# A minibinder for the EcoEI R protein C-terminal domain-containing protein

The target is the EcoEI R protein C-terminal domain-containing protein from Enorma.

Target sequence: MDRDAAMEAFAGFLNDRSLNEQQISFVKRVVNYVVDNGYMEPQALTQPPFDRPKSFVRMFSTQQQMDLLTAIRNIRENATRPAA

Starting binder sequence: ETKVQRKILAKLDRLKELKAMLEDKSISKKKRERTKKEFARVQIEYLALLVDLEEQFPGFTKWLNKMFREFDKVEE

The predicted pose of the binder on its target:
Amino acid sequence: MDRDAAMEAFAGFLNDRSLNEQQISFVKRVVNYVVDNGYMEPQALTQPPFDRPKSFVRMFSTQQQMDLLTAIRNIRENATRPAA
Amino acid sequence: ETKVQRKILAKLDRLKELKAMLEDKSISKKKRERTKKEFARVQIEYLALLVDLEEQFPGFTKWLNKMFREFDKVEE
Repeated sequence: MDRDAAMEAFAGFLNDRSLNEQQISFVKRVVNYVVDNGYMEPQALTQPPFDRPKSFVRMFSTQQQMDLLTAIRNIRENATRPAA
Repeated sequence: ETKVQRKILAKLDRLKELKAMLEDKSISKKKRERTKKEFARVQIEYLALLVDLEEQFPGFTKWLNKMFREFDKVEE
């Protein structure tokens, strides 16, 4: 996946001034994963390196978890959906 | 549609069960760690299903955001 597109997909997190360094680092790891792999299945968030230093569900509020998973789903849908 | 709804309800029931286990101060540290890992796995599966459901029923996620705000108030 194009890195600029991936960065834009997660810009809401990467530009969120309320996020701490560990949270930003987590989001950057997600960006790198989708750049390298084209998309991400949600189950990948249970595996390294997304289980450190805390699990995904411990790193973010429920709303942030929903927002992040929505961005991930949209990337997956675009990567696996036939062109209209 | 009923398949996705049943999966959501099953995940909710499982999350309630796991949360109750985590509130039980008598469980061992080992069991507590396993339960936290299982909770994380089920939570991710649950939220992924909700995201998929939002595609089918637009606005569903906004309704749940109010419910999740109450859930986030749990002390931890």

All structures and changes in binding described here come from computation, not measurement.

## The middle of the binder's second helix

The first mutant changes binder alanine 48 to glutamate. The alanine, on the second helix, touches only the target's Pro42. The mutant ranks better than the starting design and becomes the baseline, the design on which further replacements are made. Glu48 keeps that contact, reaches target Leu69 and Arg73, makes a backbone hydrogen bond with Arg73, and forms salt bridges with Arg73 and Arg76. A longer side chain probably fills space that alanine leaves empty, although the whole binder also shifts, so the gain need not come from charge.

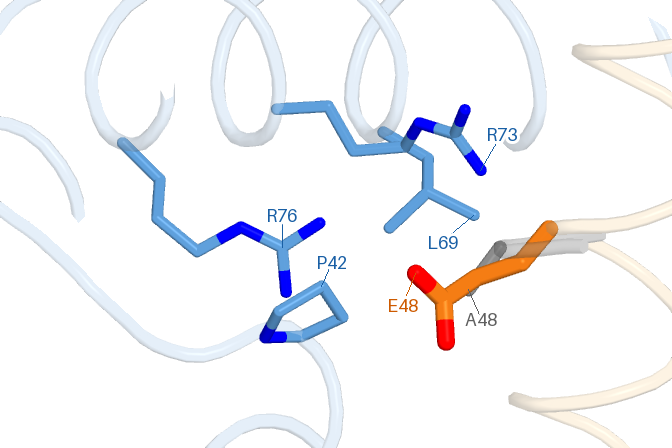
Alanine 48 to glutamate, with the old side chain in gray, the new one in orange, and target Pro42, Leu69, Arg73 and Arg76 in blue. The close-ups each come from a single predicted structure, whose polar contacts are dashed; the text goes by what most predictions agree on, which may be fewer bonds.

The next mutant combines leucine 47 to valine with glutamate 48 to glutamine. In the baseline, Leu47 rests against target Gln65, and Glu48 holds the contacts just described. The pair ranks far worse, and no reliable bound arrangement emerges. Valine is shorter and less suited to a helix, while glutamine cannot form salt bridges, but their effects cannot be separated.

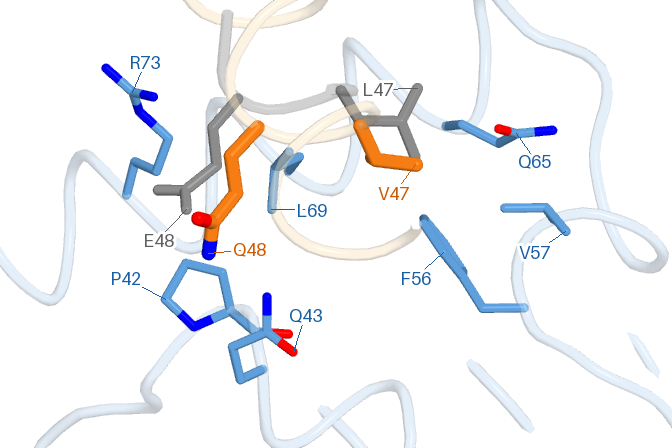
Leucine 47 to valine and glutamate 48 to glutamine, overlaid on the earlier pose near target Pro42, Gln65, Leu69 and Arg73.

## Around the target's Gln43

Glutamate 45 to histidine alters a binder residue that only grazes target Gln43. This replacement is expected to reduce affinity. The mutant cannot be placed on the target with confidence, and so faint an original contact does not explain the loss.

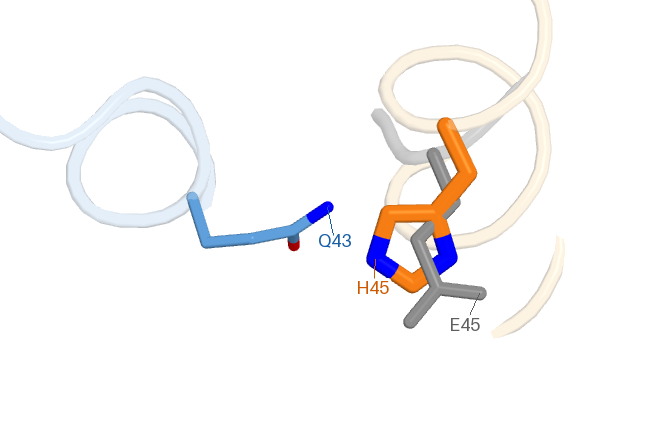
Glutamate 45 to histidine, beside target Gln43.

One helical turn away, binder Arg41 lies against target Gln43 and shares a backbone hydrogen bond with it. Changing arginine 41 to methionine gives a mutant that ranks worse. Methionine touches target Gln43 and Thr46, but the hydrogen bond disappears, as does the contact between binder Ile44 and that glutamine. This polar edge may be better served by a long side chain with a charged tip.

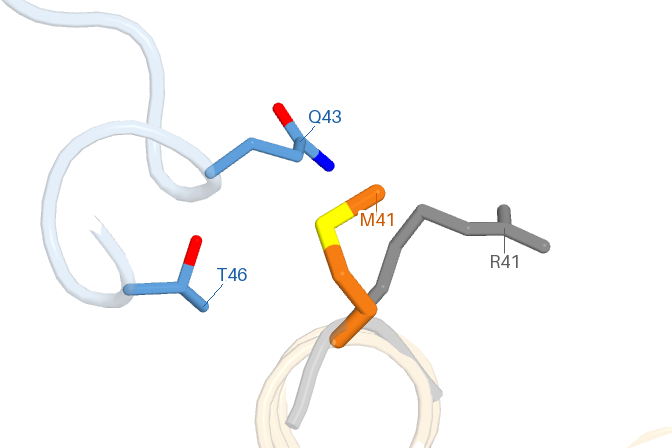
Arginine 41 to methionine, with target Gln43 and Thr46.

## The binder's third helix

Glutamate 75 to asparagine changes a residue near the binder's C-terminus that hydrogen-bonds to target Ser55 and leans on Arg58. The replacement is predicted to strengthen binding greatly, and it joins Glu48 in the baseline. Asn75 touches target Val57 and makes a backbone hydrogen bond with Arg58. Binder Phe71 now meets target Val57, and binder Phe68 takes over from Thr61 against target Met66. The shorter, neutral side chain seems to let the third helix settle onto these nonpolar residues.

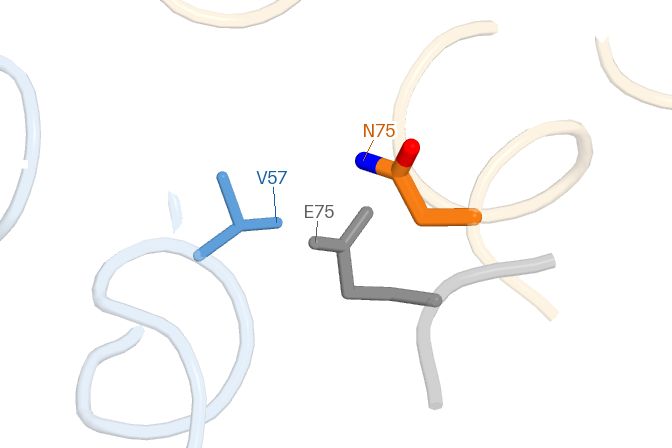
Glutamate 75 to asparagine near target Val57, with the old binder overlaid on the new pose.

Another mutant pairs glutamate 33 to lysine with phenylalanine 68 to alanine. Glu33 has no lasting contact with the target, whereas Phe68 lies against target Thr62 and Met66. The mutant ranks better, and both replacements enter the baseline. Lys33 likewise finds no steady partner, Ala68 retains the Thr62 contact, and binder Leu64 now reaches Met66. Removing the ring may allow a closer fit, or the charge reversal may act at a distance; neither can be credited alone.

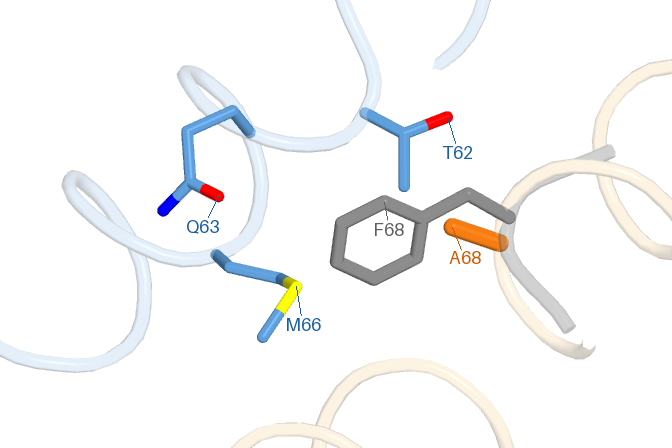
Phenylalanine 68 to alanine, with target Thr62, Gln63 and Met66.

## The surfaces around the target's Met66 and Pro42

Back on the second helix, valine 51 to tryptophan replaces a residue nestled against target Met66 and Arg73. A large reduction in affinity is expected. Tryptophan keeps both neighbors and adds packing and a hydrogen bond with target Thr70. However, binder Glu48 loses its packing and backbone hydrogen bond with Arg73, and binder Glu54 leaves Met66. The bulky ring apparently makes its contacts at the expense of those around it.

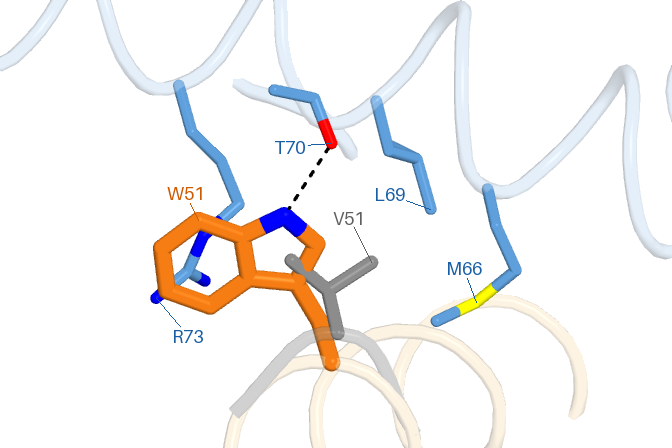
Valine 51 to tryptophan, among target Met66, Leu69, Thr70 and Arg73.

Valine 51 to arginine puts a flexible, charged side chain at the same site between target Met66 and Arg73. This mutant ranks far worse than the baseline. Arg51 touches only Met66, while the binder loses the packing of Glu48 on Arg73 and of Leu64 on Met66. Excess size is again a likely cause, perhaps compounded by repulsion from the target's arginine.

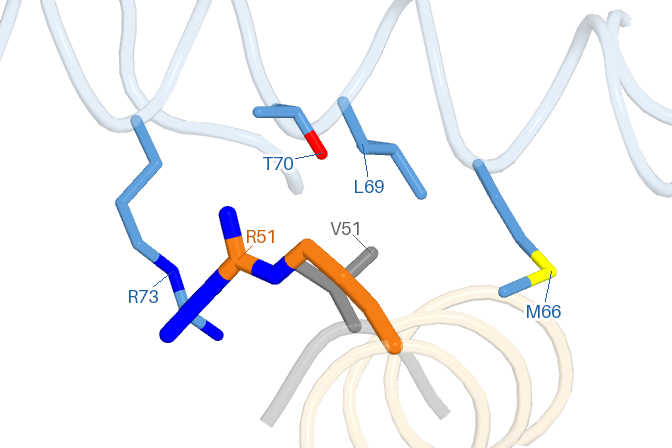
Valine 51 to arginine, with target Met66, Leu69, Thr70 and Arg73.

Isoleucine 44 to lysine comes together with glutamate 54 to leucine. Ile44 sits among target Pro42, Gln43, Leu45, Thr46 and Phe56, and Glu54 touches target Met66. Binding is predicted to weaken sharply, and the model finds no dependable placement for the binder. Burying a charge in the largely nonpolar site of Ile44 is a plausible cause, though Leu54 may contribute.

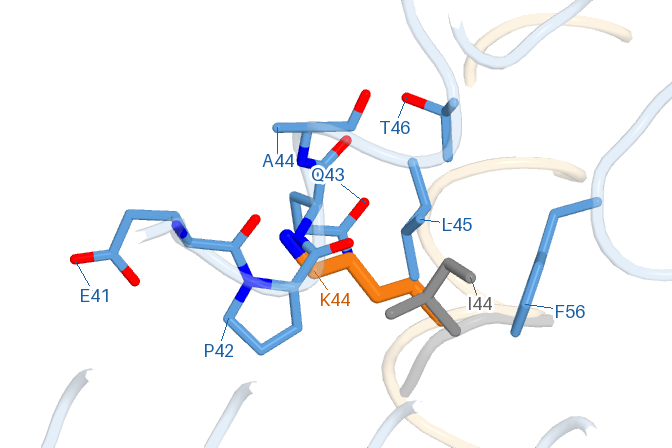
Isoleucine 44 to lysine, overlaid on the earlier pose near target Pro42, Gln43, Leu45, Thr46 and Phe56.

Valine 51 to tyrosine sets a single aromatic ring where valine meets target Met66 and Arg73. The result ranks far worse. Tyrosine touches target Thr70 and Arg73 but gives up Met66. Binder Leu47 parts from target Leu69, and Glu48 loses its packing and backbone hydrogen bond with Arg73. All three larger residues at position 51 disturb the packing of Glu48, which suggests that there is room only for a compact side chain.

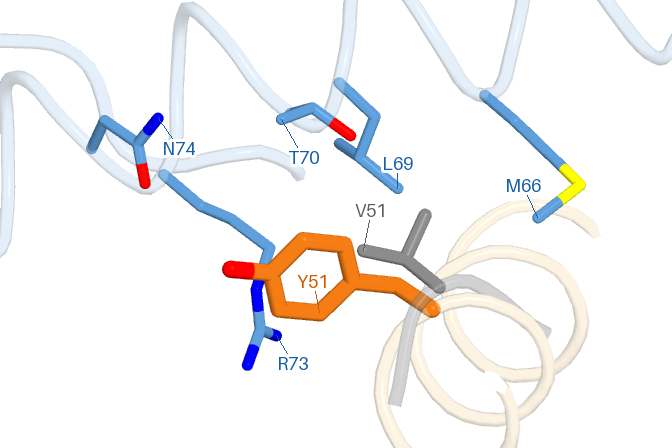
Valine 51 to tyrosine, with target Met66, Leu69, Thr70, Arg73 and Asn74.

## The flanks at the target's Gln43 and Val57

Glutamate 45 to threonine returns to the binder position that brushes target Gln43. Predicted affinity is essentially unchanged, and the baseline keeps glutamate. Threonine gains a hydrogen bond to that glutamine, while binder Ile44 loses touch with target Thr46. These changes may cancel, or a hydrogen bond at the edge, in competition with water, may be worth little.

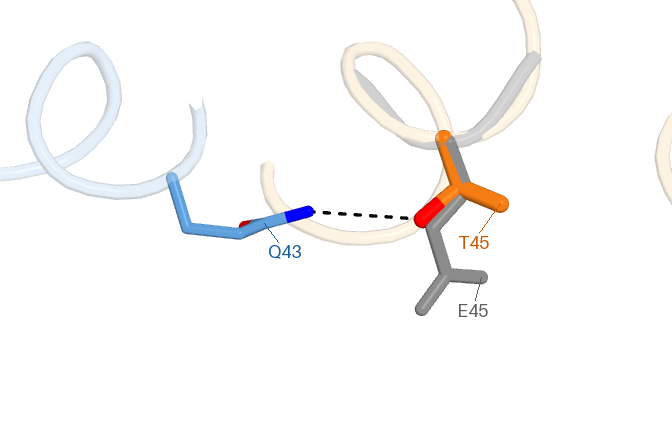
Glutamate 45 to threonine, beside target Gln43.

On the third helix, phenylalanine 71 to leucine replaces the ring that rests on target Val57. The replacement is expected to reduce affinity substantially. Leucine only skims target Thr62, and binder Asn75 loses its backbone hydrogen bond with target Arg58. The reach and broad face of the ring probably hold this end of the helix in place, so hydrophobic character alone seems insufficient.

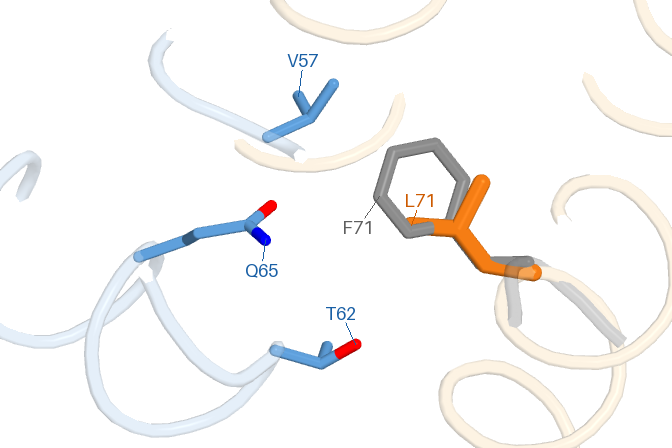
Phenylalanine 71 to leucine, with target Val57, Thr62 and Gln65.

## Along the binding face of the second helix

A double mutant joins isoleucine 44 to serine with glutamate 48 to tryptophan. Ile44 occupies the site around target Pro42, Leu45 and Phe56. In the current baseline, Glu48 touches Pro42 and holds target Arg73 through packing, a backbone hydrogen bond and a salt bridge. The mutant ranks far worse, with no trustworthy model of the complex. Serine may leave the nonpolar site unfilled and tryptophan may crowd its neighbors, but either could account for the result.

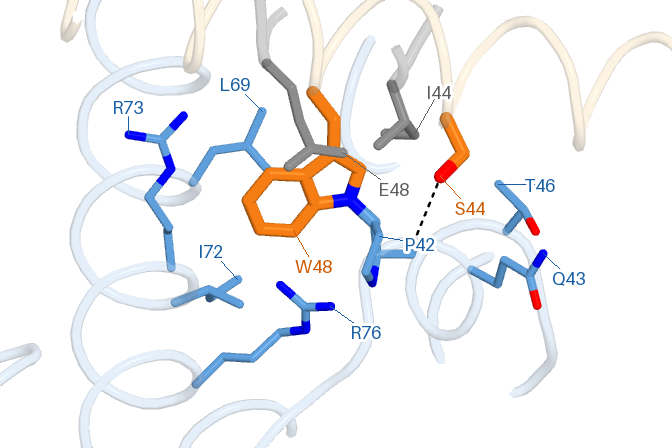
Isoleucine 44 to serine and glutamate 48 to tryptophan, near target Pro42, Thr46, Leu69 and Arg73.

Glutamate 48 to methionine, made alone, exchanges the charged partner of target Pro42 and Arg73 for a nonpolar side chain of similar length. It ranks about level with the baseline, which retains glutamate. Methionine lies against target Pro42, Leu69 and Arg73, without a salt bridge. Binder Val51 trades Arg73 for target Thr70, and Ile44 loses target Leu45. Nonpolar packing can apparently stand in for the charge pair, so glutamate's advantage over alanine may owe much to its length.

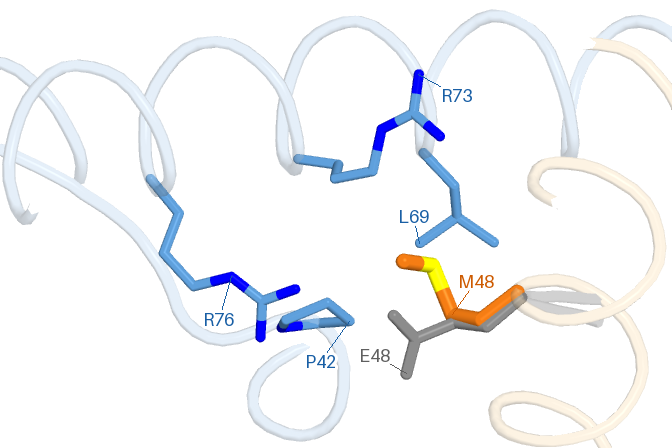
Glutamate 48 to methionine, with target Pro42, Leu69, Arg73 and Arg76.

Arginine 41 to lysine changes the binder residue that both touches target Gln43 and makes a backbone hydrogen bond with it. Binding is predicted to stay about the same, and arginine remains in the baseline. Lysine preserves both interactions, whereas methionine loses the hydrogen bond. A long, positively charged side chain thus seems sufficient here.

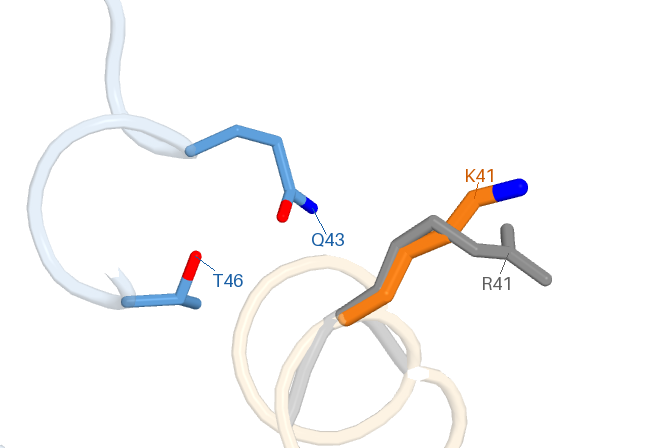
Arginine 41 to lysine, with target Gln43 and Thr46.

Leucine 50 to valine shortens a binder side chain that rests on target Met66. This mutant ranks worse. Valine still reaches Met66, but packing is lost between binder Leu47, Glu48 and Glu54 and target Leu69, Arg73 and Met66, respectively. A shorter residue that branches next to the backbone may alter how the helix sits, loosening contacts on either side.

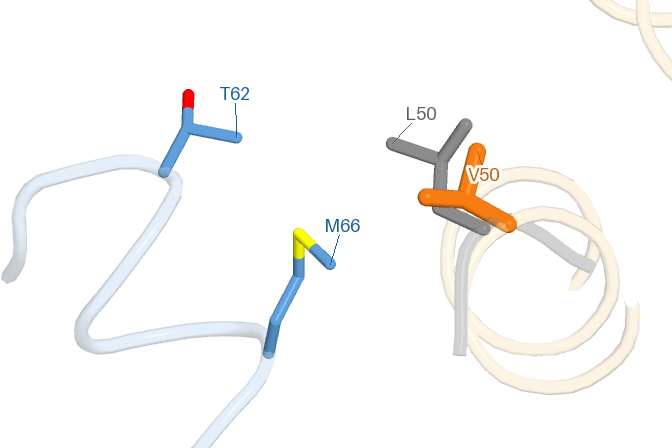
Leucine 50 to valine, with target Thr62 and Met66.

## The interface as a whole

The best design carries four replacements: glutamate 33 to lysine, alanine 48 to glutamate, phenylalanine 68 to alanine and glutamate 75 to asparagine. It ranks far better than the starting binder, and its interface is predicted with confidence.

Final binder sequence: ETKVQRKILAKLDRLKELKAMLEDKSISKKKRKRTKKEFARVQIEYLELLVDLEEQFPGFTKWLNKMAREFDKVNE

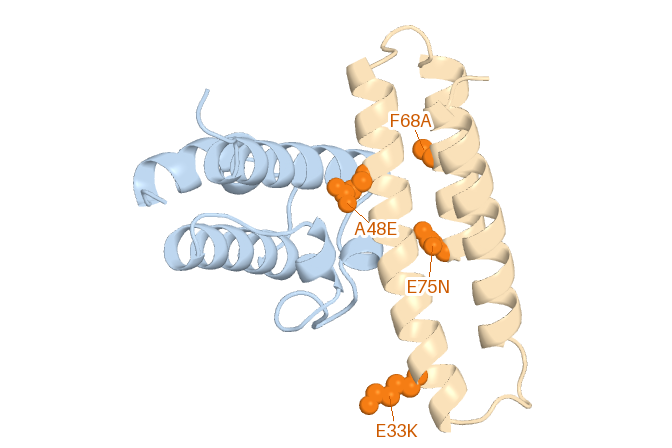
The final complex, with the target in pale blue, the binder in pale orange, and side chains that differ from the start as orange spheres.

The predictions favor a second helix with closely fitted nonpolar side chains: isoleucine at 44 against target Pro42, Leu45 and Phe56, leucine at 47 against Gln65 and Leu69, and leucine at 50 and compact valine at 51 against Met66. The case for positions 44 and 47 rests on contacts and double mutants only. Position 48 does best with a long side chain, glutamate or methionine, that reaches target Arg73, which also forms salt bridges with binder Asp52 and Glu55. Beside target Gln43, binder position 41 accepts arginine or lysine.

On the third helix, the predictions favor phenylalanine at 71 and asparagine at 75, facing target Val57 and Arg58. Alanine at 68 is favored in combination with lysine at 33. The predictions argue against large residues at 51, even when these add contacts, and against valine at 50, leucine at 71, methionine at 41, histidine at 45 and, less certainly, polar residues at 44.